The target is PerR, a bacterial repressor that responds to peroxide. Its sequence is: MRTLKYSRQRESIKEFLDSRTDHPTAVTVYHNMQKVYPNISLGTVYRNLSLLTELGEINRISTEEGGDRFDAVTTPHDHFYCRQCHNLLDIKIHSSSRIRADVSEEFPGKIESYTTLFRGICEECLSKNQIKSKK

The site includes helical residues A26, V27, Y30 and H31, a second helical stretch from L42 to T53, and strand residues R60, D68, R69 and F70. Loops contribute T25, S41 and E64 to G67.

The starting design, a 68-residue minibinder, is the first lead: MTIEEFLERFKRKHPDKYEKLIEFFEKNPKPKTQEEFDKFILALLKVLGMPSFSYAEADALENYFLGN

Backbone model:
């Protein structure tokens, strides 16, 4: 098997993701990489994010409506997606063992892991909507 | 994936945005260079009100327009 060649651009993308917790899109990564590599293409950014995901160095979180988000924290954790502002937020679920038990009652398969993605409207957007509806 | 598959999936996932996508393709010059493509995609995302495409979606569009 061939080993992967070192890429300065891929390492820079990883370092950028390591520095943040706000789950950037490929477009955000692209804009930031252009500051260092003015000729980097959007396609190159996507390919490097896909490779880092495949190698297990980052996680890719699908939002369905807004494309993929990227997270340098690869330990399992859960998210909330706001369909209004498109932010992807970290959340903590205290009842993880209950969810796994409920699923096991219906499906006798072996559950090795799960994560959740909640969808809705975040607290900040709910507040903004209340202001708009008063006008 | 092919452009046909992209369009079918996009229409299924975003039926409210599909007409805007088609209009954008019809009203804007087809990109011929990587730089033109990147700008085209960023402008398209703004029109659609979407923050990004998935990798599979972006790759399909790049192949269709630039012939990769």
């Amino acid at each position: 098997m061939r080993t992967l060649k070192y890429s300065r651009q891929r390492e820079s993308i990883k370092e950028f993701l390591d520095s943040r917790t706000d789950h950037p899109t490929a477009v955000t990564v692209y804009h930031n990489m252009q500051k260092v590599y003015p000729n980097i293409s959007l396609g190159t950014v996507y390919r490097n994010l896909s490779l880092l995901t495949e190698l297990g160095e980052i996680n890719r979180i699908s939002t369905e409506e807004g494309g993929d988000r990227f997270d340098a924290v690869t330990t399992p954790h859960d998210h909330f997606y706001c369909r209004q502002c498109h932010n992807l937020l970290d959340i903590k679920i205290h009842s993880s063992s209950r969810i796994r038990a409920d699923v096991s009652e219906e499906f006798p398969g072996k559950i090795e892991s799960y994560t959740t993605l909640f969808r809705g409207i975040c607290e900040e957007c709910l507040s903004k909507n209340q202001i708009k509806s008063k006008k | 994936m092919t452009i046909e598959e992209f369009l079918e999936r996009f229409k299924r996932k975003h039926p409210d945005k599909y007409e805007k996508l088609i209009e954008f393709f019809e009203k804007n010059p087809k990109p011929k260079t990587q730089e033109e493509f990147d700008k085209f995609i960023l402008a398209l995302l703004k029109v659609l009100g979407m923050p990004s495409f998935s990798y599979a979606e972006a790759d399909a569009l790049e192949n269709y327009f630039l012939g990769n």

All structures here are modeled, and every binding effect is a prediction drawn from them, not a measurement. Each step makes substitutions in the binder and is compared with the current lead.

With K to R at position 13 and L to Q at position 42, is the binder predicted to be stronger or weaker? Much weaker, with no reliable pose. Binder K13 only grazes target E64, whereas binder L42, in helix 3, rests against target V27, Y30 and H31. A polar amide probably suits that largely hydrophobic patch poorly, though the two substitutions are not separated here.

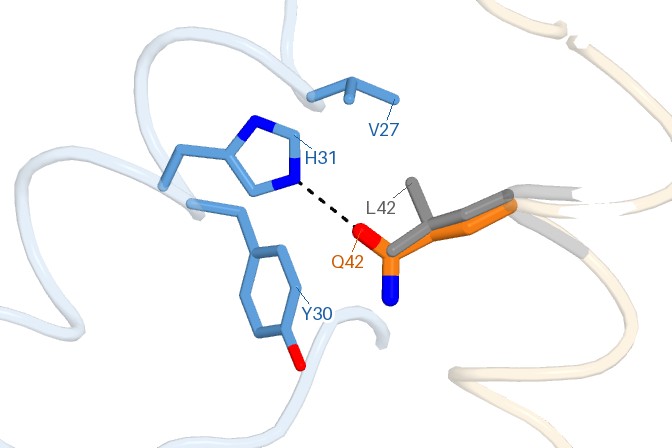
L to Q at position 42 beside target V27, Y30 and H31, with the old side chain gray, the new one orange and target residues blue. Here and below, any dashes link polar atoms that lie close in one sampled model; the discussion ignores those that don't recur across predictions.

Is S to D at position 52 expected to enhance or reduce affinity? To enhance it. In this binder loop, serine touches target T25 and hydrogen-bonds to Y46. Aspartate keeps both contacts, packs against V27 and Y46, and adds hydrogen bonds to the backbone of A26 and V27. These residues begin a helix, where exposed backbone NH groups are natural partners for a carboxylate. That likely outweighs the loss of a backbone hydrogen bond from binder F53 to target Y46. This variant becomes the current lead.

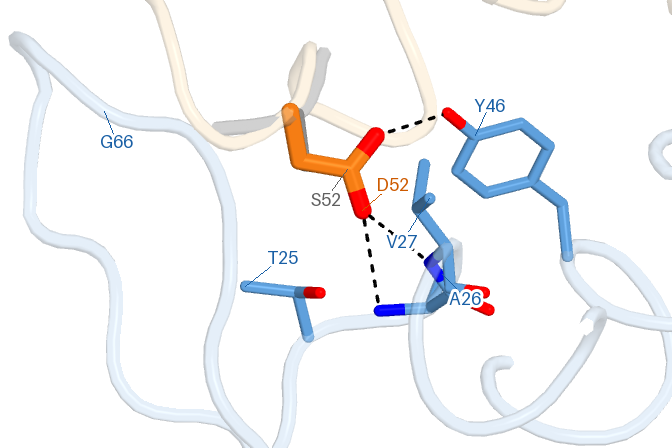
S to D at position 52, with target T25, A26, V27 and Y46.

After L to D at position 42, does the modeled binder hold the target more or less avidly? Far less avidly, it seems, and no dependable pose emerges. This time the leucine is changed alone. A short, charged side chain presumably cannot replace its packing against target V27, Y30 and H31, and would be costly to bury there.

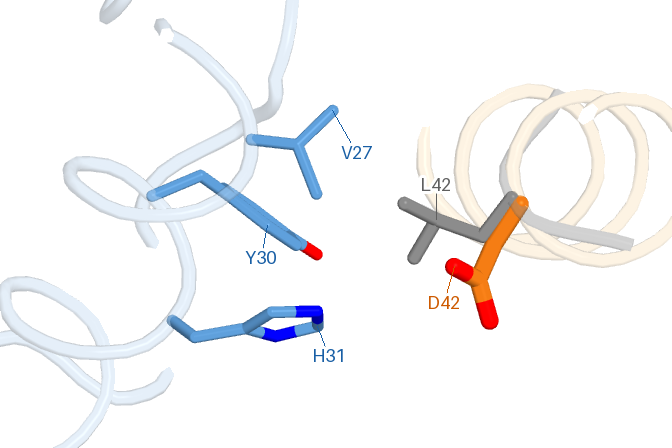
L to D at position 42, laid onto the current lead's pose, near target V27, Y30 and H31.

Do K to H at position 13 and D to F at position 38 make the predicted association less stable? Yes, much less, and the binder cannot be placed with confidence. In the current lead, K13 in helix 1 hydrogen-bonds to the backbone of target E64. Binder D38, in helix 3, nestles against target S41 and L42 and bonds to the latter's backbone. Phenylalanine cannot make that side-chain bond and may be too bulky, but either substitution could contribute.

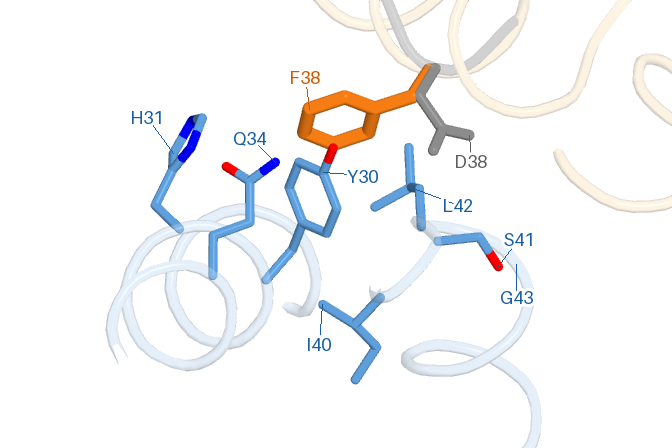
D to F at position 38, laid onto the current lead's pose, near target S41, L42 and G43.

Do P to S at position 51 and Y to N at position 55 give a stronger or weaker predicted binder? A much weaker one. The loop proline's contact with target G66 gives way to a faint touch on T25 and V27. Binder Y55, in helix 4, lies against target Y46, R47 and S50. Asparagine trades this packing for hydrogen bonds to S50 and the Y46 backbone, plus contact with R60. The new bonds apparently do not repay the lost packing at the two positions.

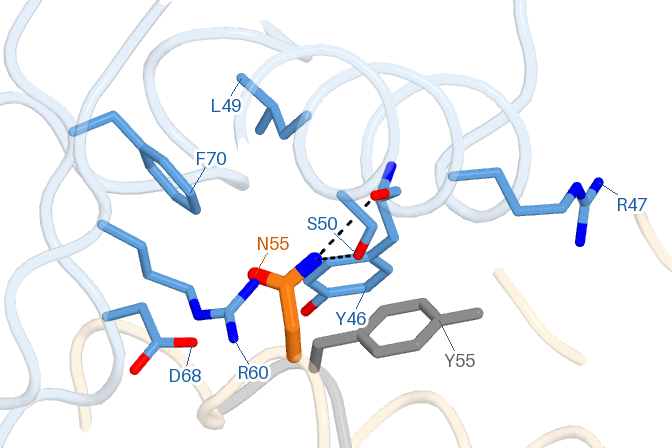
Y to N at position 55, with target Y46, R47, S50 and R60.

Are F to Y at position 53 and Y to F at position 55 expected to raise or lower affinity? To lower it sharply. Either ring at loop position 53 merely brushes target Y46, G67 and D68. Position 55 loses its hydroxyl and its contact with target R47, while binder L42 shifts from target H31 toward target L42. These modest changes do not readily explain so large a drop.

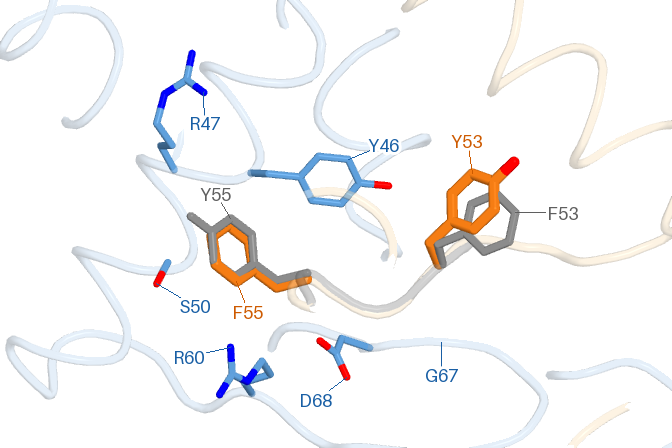
F to Y at position 53 and Y to F at position 55, with target Y46, R47, S50 and D68.

After D to S at position 52 and A to M at position 58, is modeled binding more or less avid? Less avid. Returning to serine gives up the bonds to the backbone of target A26 and V27, although binder F53 regains its bond to Y46. Methionine, in helix 4, reaches target L42 as well as Y46. Its extra contact does not appear to make up for undoing the earlier gain.

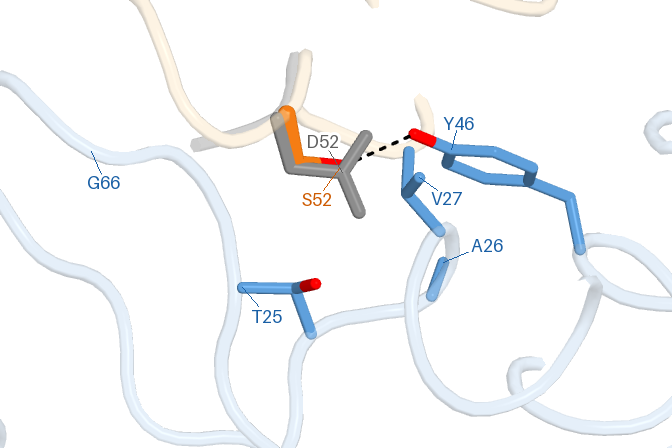
D to S at position 52, with target T25, A26, V27 and Y46.

Does Y to E at position 55 destabilize the predicted complex? Yes, severely. Glutamate forms a salt bridge with target R60 and a hydrogen bond to S50, but it loses the packing on Y46 and R47 and brings a negative charge close to D68. Repulsion and lost packing plausibly cost more than the salt bridge returns.

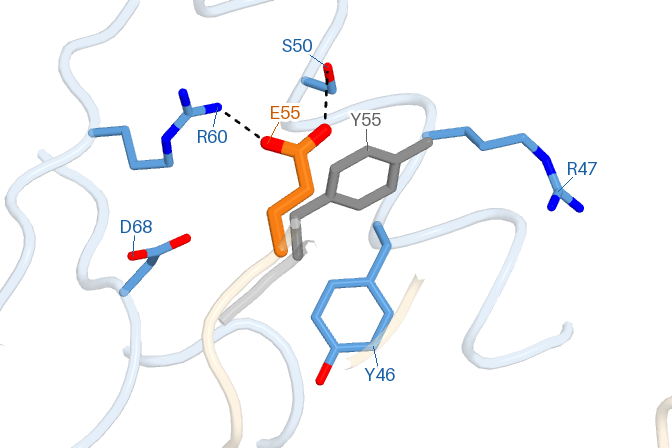
Y to E at position 55, with target Y46, S50, R60 and D68.

With P to V at position 51 and Y to Q at position 55, is the predicted binder stronger or weaker? Weaker. Valine keeps the contact with target G66 and adds T25. Glutamine touches target Y46 and R60 and bonds to the Y46 backbone, but no longer packs against R47 or S50. The result fits a poor match for polar amides at position 55, though the valine's share is unknown.

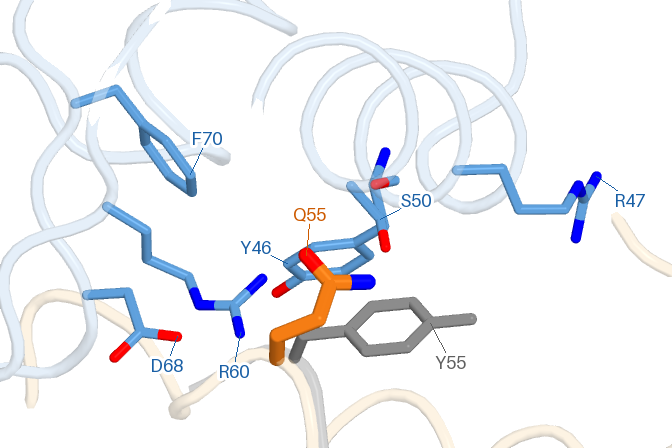
Y to Q at position 55, with target Y46, R47, S50 and R60.

Is F to Y at position 53, on its own, expected to enhance or reduce affinity? To reduce it. The ring still only skims target Y46, G67 and D68, and binder L42 again exchanges target H31 for target L42, so the contacts offer no clear cause. The drop is smaller than with the earlier pair, suggesting that phenylalanine at position 55 carries its own cost there.

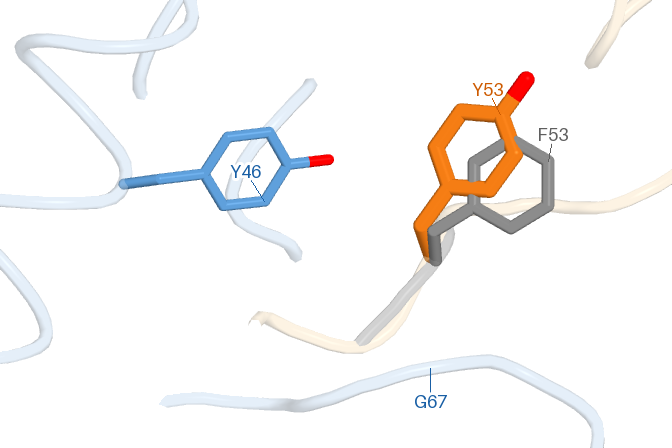
F to Y at position 53, with target Y46 and G67.

After A to L at position 58, does the binder engage more or less avidly in the model? Less avidly, it appears. Alanine sits against target Y46. Leucine adds target L42, and binder H14 gains a bond to the backbone of target E65. The added contacts do not explain a loss, but the space beside Y46 may suit a small side chain best.

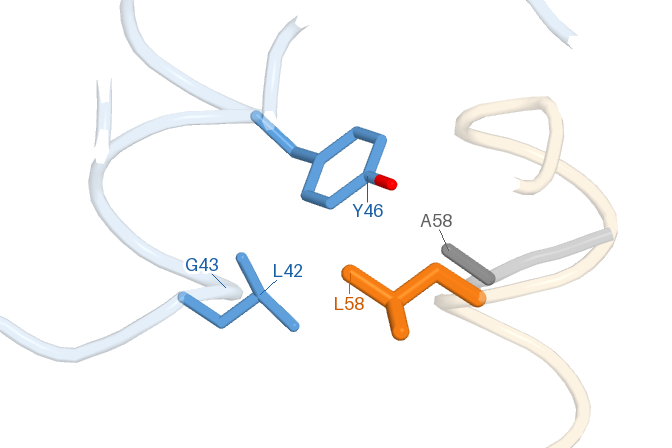
A to L at position 58, with target L42, G43 and Y46.

Do D to N at position 52 and Y to F at position 55 make the predicted association less stable? Yes, far less, leaving no trustworthy pose. Asparagine resembles aspartate in shape, but is uncharged and replaces one acceptor oxygen with a donor, which may spoil the bonds to target A26, V27 and Y46. The accompanying phenylalanine is already suspect, so neither can take all the blame.

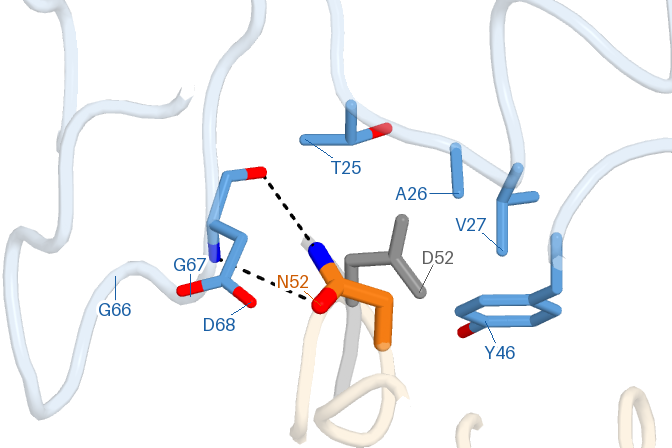
D to N at position 52, with target T25, A26, V27 and Y46.

Do K to L at position 13 and I to T at position 41 make a stronger or weaker predicted binder? Neither; it is about equivalent, and the current lead stays. Position 13 loses its bond to the backbone of target E64, while binder H14 gains one to E65. In helix 3, threonine touches target L42 just as isoleucine does, and binder L42 now touches it too. Both positions seem to allow some variation.

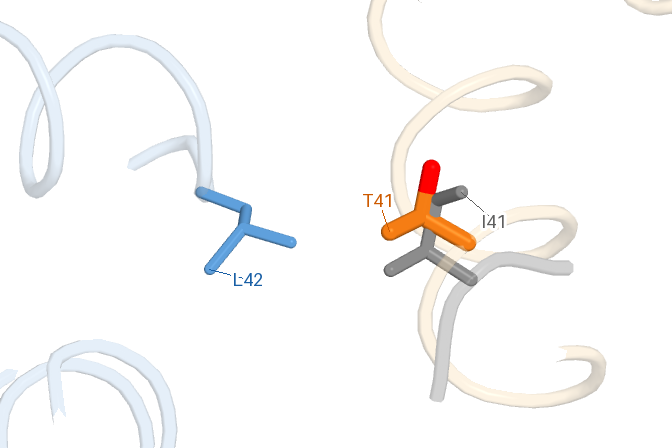
I to T at position 41, with target L42.

Are D to S at position 38 and Y to L at position 55 expected to enhance or reduce affinity? To enhance it. Serine packs less than aspartate but keeps the hydrogen bond to the backbone of target L42. Leucine gives up target R47, retains Y46 and S50, and reaches L49, R60 and F70. Its branched, nonpolar shape may fit this recess better than a flat ring. Elsewhere, binder Q34 now hydrogen-bonds to target S41, the two L42 residues meet, and binder D52 stops packing on target Y46 while still bonding to it. The gain belongs to the pair, and both substitutions enter the current lead.

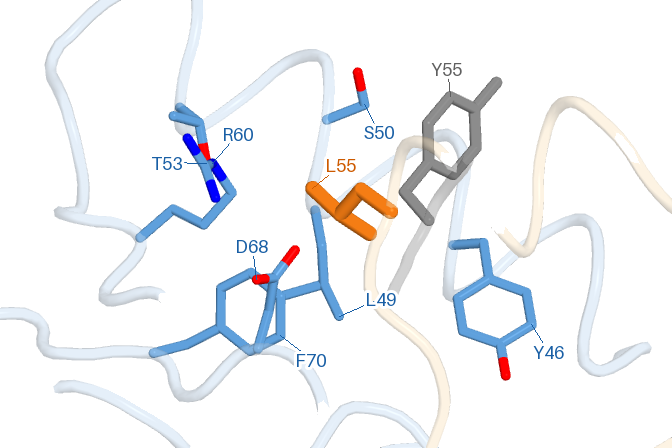
Y to L at position 55, with target Y46, L49, S50, R60 and F70.

After E to L at position 62, is modeled binding more or less avid? Apparently neither, so glutamate stays. This helix 4 position exchanges a salt bridge with target R47 for contact with G43. Either the salt bridge contributes little, as is common near solvent, or the new packing offsets its loss.

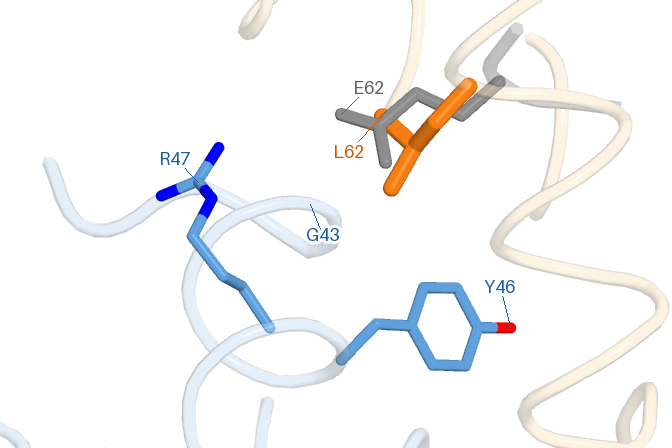
E to L at position 62, with target G43, Y46 and R47.

Do D to Y at position 52 and S to K at position 54 destabilize the predicted complex? Yes, greatly, and no convincing pose is found. Binder S54 has only a glancing contact with target G67 and D68, while binder D52 bonds to target A26, V27 and Y46. A bulky ring is unlikely to reproduce that compact network, although the lysine may also matter.

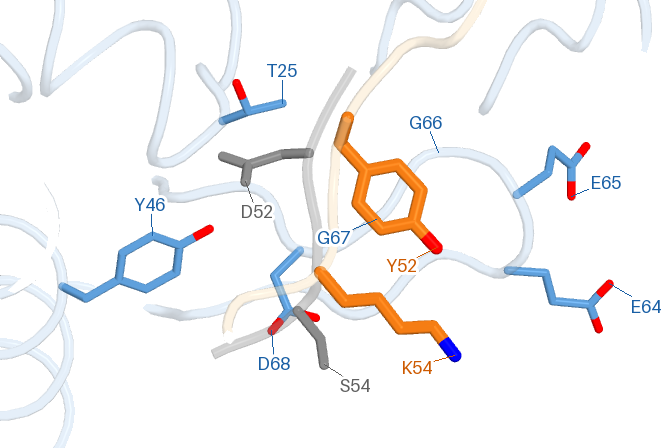
D to Y at position 52 and S to K at position 54, with target T25, Y46, G67 and D68.

Does Q to L at position 34 yield a stronger or weaker predicted binder? Neither, and the current lead is unchanged. This helix 3 residue loses its hydrogen bond to target S41, and leucine makes only slight contact with S41 and R47. The bond appears dispensable.

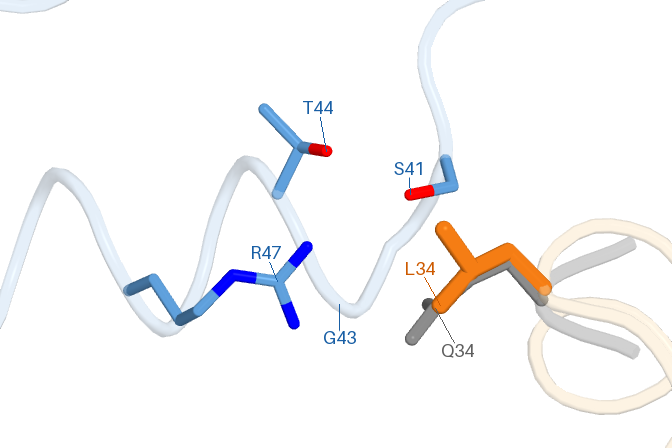
Q to L at position 34, with target S41 and R47.

Is D to L at position 52 expected to raise or lower affinity? To lower it drastically, with no credible pose. Leucine is close to aspartate in size, but its side chain cannot hydrogen-bond to target Y46 or the backbone of A26 and V27. Because it is the only substitution, this points to a need for polar chemistry here.

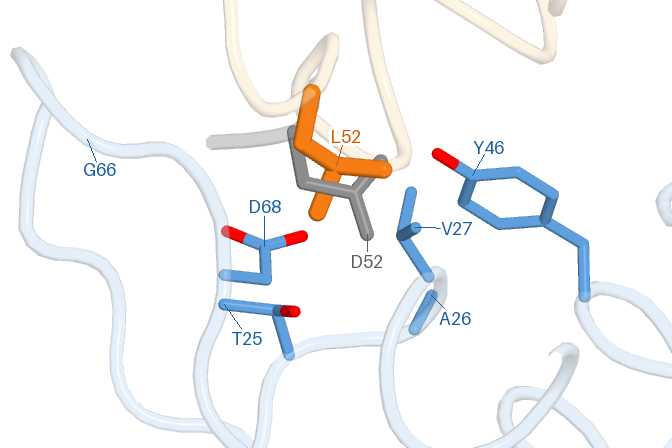
D to L at position 52, with target T25, A26, V27 and Y46.

After I to N at position 41 and D to Y at position 52, is modeled binding more or less avid? Far less avid, it seems, again without a reliable pose. Asparagine puts a polar group where isoleucine meets target L42, and tyrosine removes the carboxylate at position 52. Both tyrosine variants fare alike, which implicates that shared substitution without clearing the asparagine.

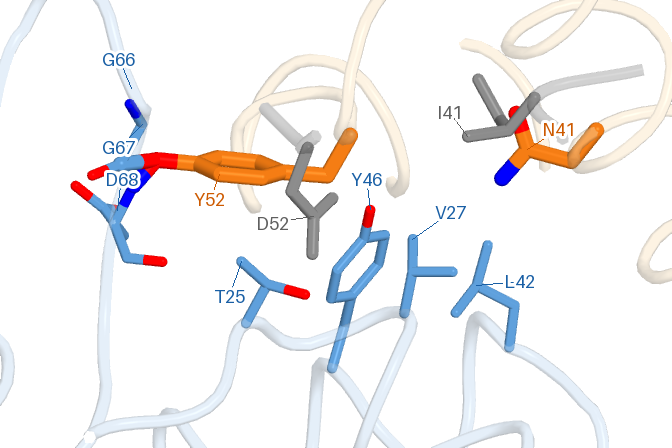
I to N at position 41 and D to Y at position 52, with target T25, V27, L42 and Y46.

The best design carries D to S at position 38, S to D at position 52 and Y to L at position 55. It has a confidently modeled interface and is predicted to bind far better than the starting design: MTIEEFLERFKRKHPDKYEKLIEFFEKNPKPKTQEEFSKFILALLKVLGMPDFSLAEADALENYFLGN

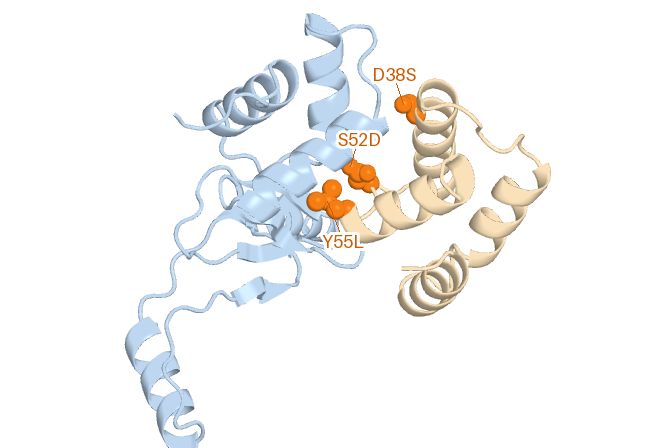
The whole final complex, with the target pale blue, the binder pale orange and the side chains that differ from the start as orange spheres.

What does this target want from a binder? The predictions favor three main anchors. Aspartate at position 52 bonds to target Y46 and the backbone of A26 and V27. Leucine at position 42 covers target V27, Y30 and H31. Leucine at position 55 fits among target Y46, L49, S50, R60 and F70, best paired with the serine at position 38 that bonds to the backbone of target L42. Around these, the models prefer alanine at position 58 and phenylalanine at 53, while positions 13, 34, 41 and 62 tolerate at least some change.

The predictions argue against polar or charged residues at binder position 42, any of the tested replacements for aspartate at 52, and extra bulk at 58. At position 55, glutamate is disfavored, as are the variants containing asparagine, glutamine or phenylalanine. An added hydrogen bond or salt bridge does not by itself improve predicted binding, especially when it displaces good packing.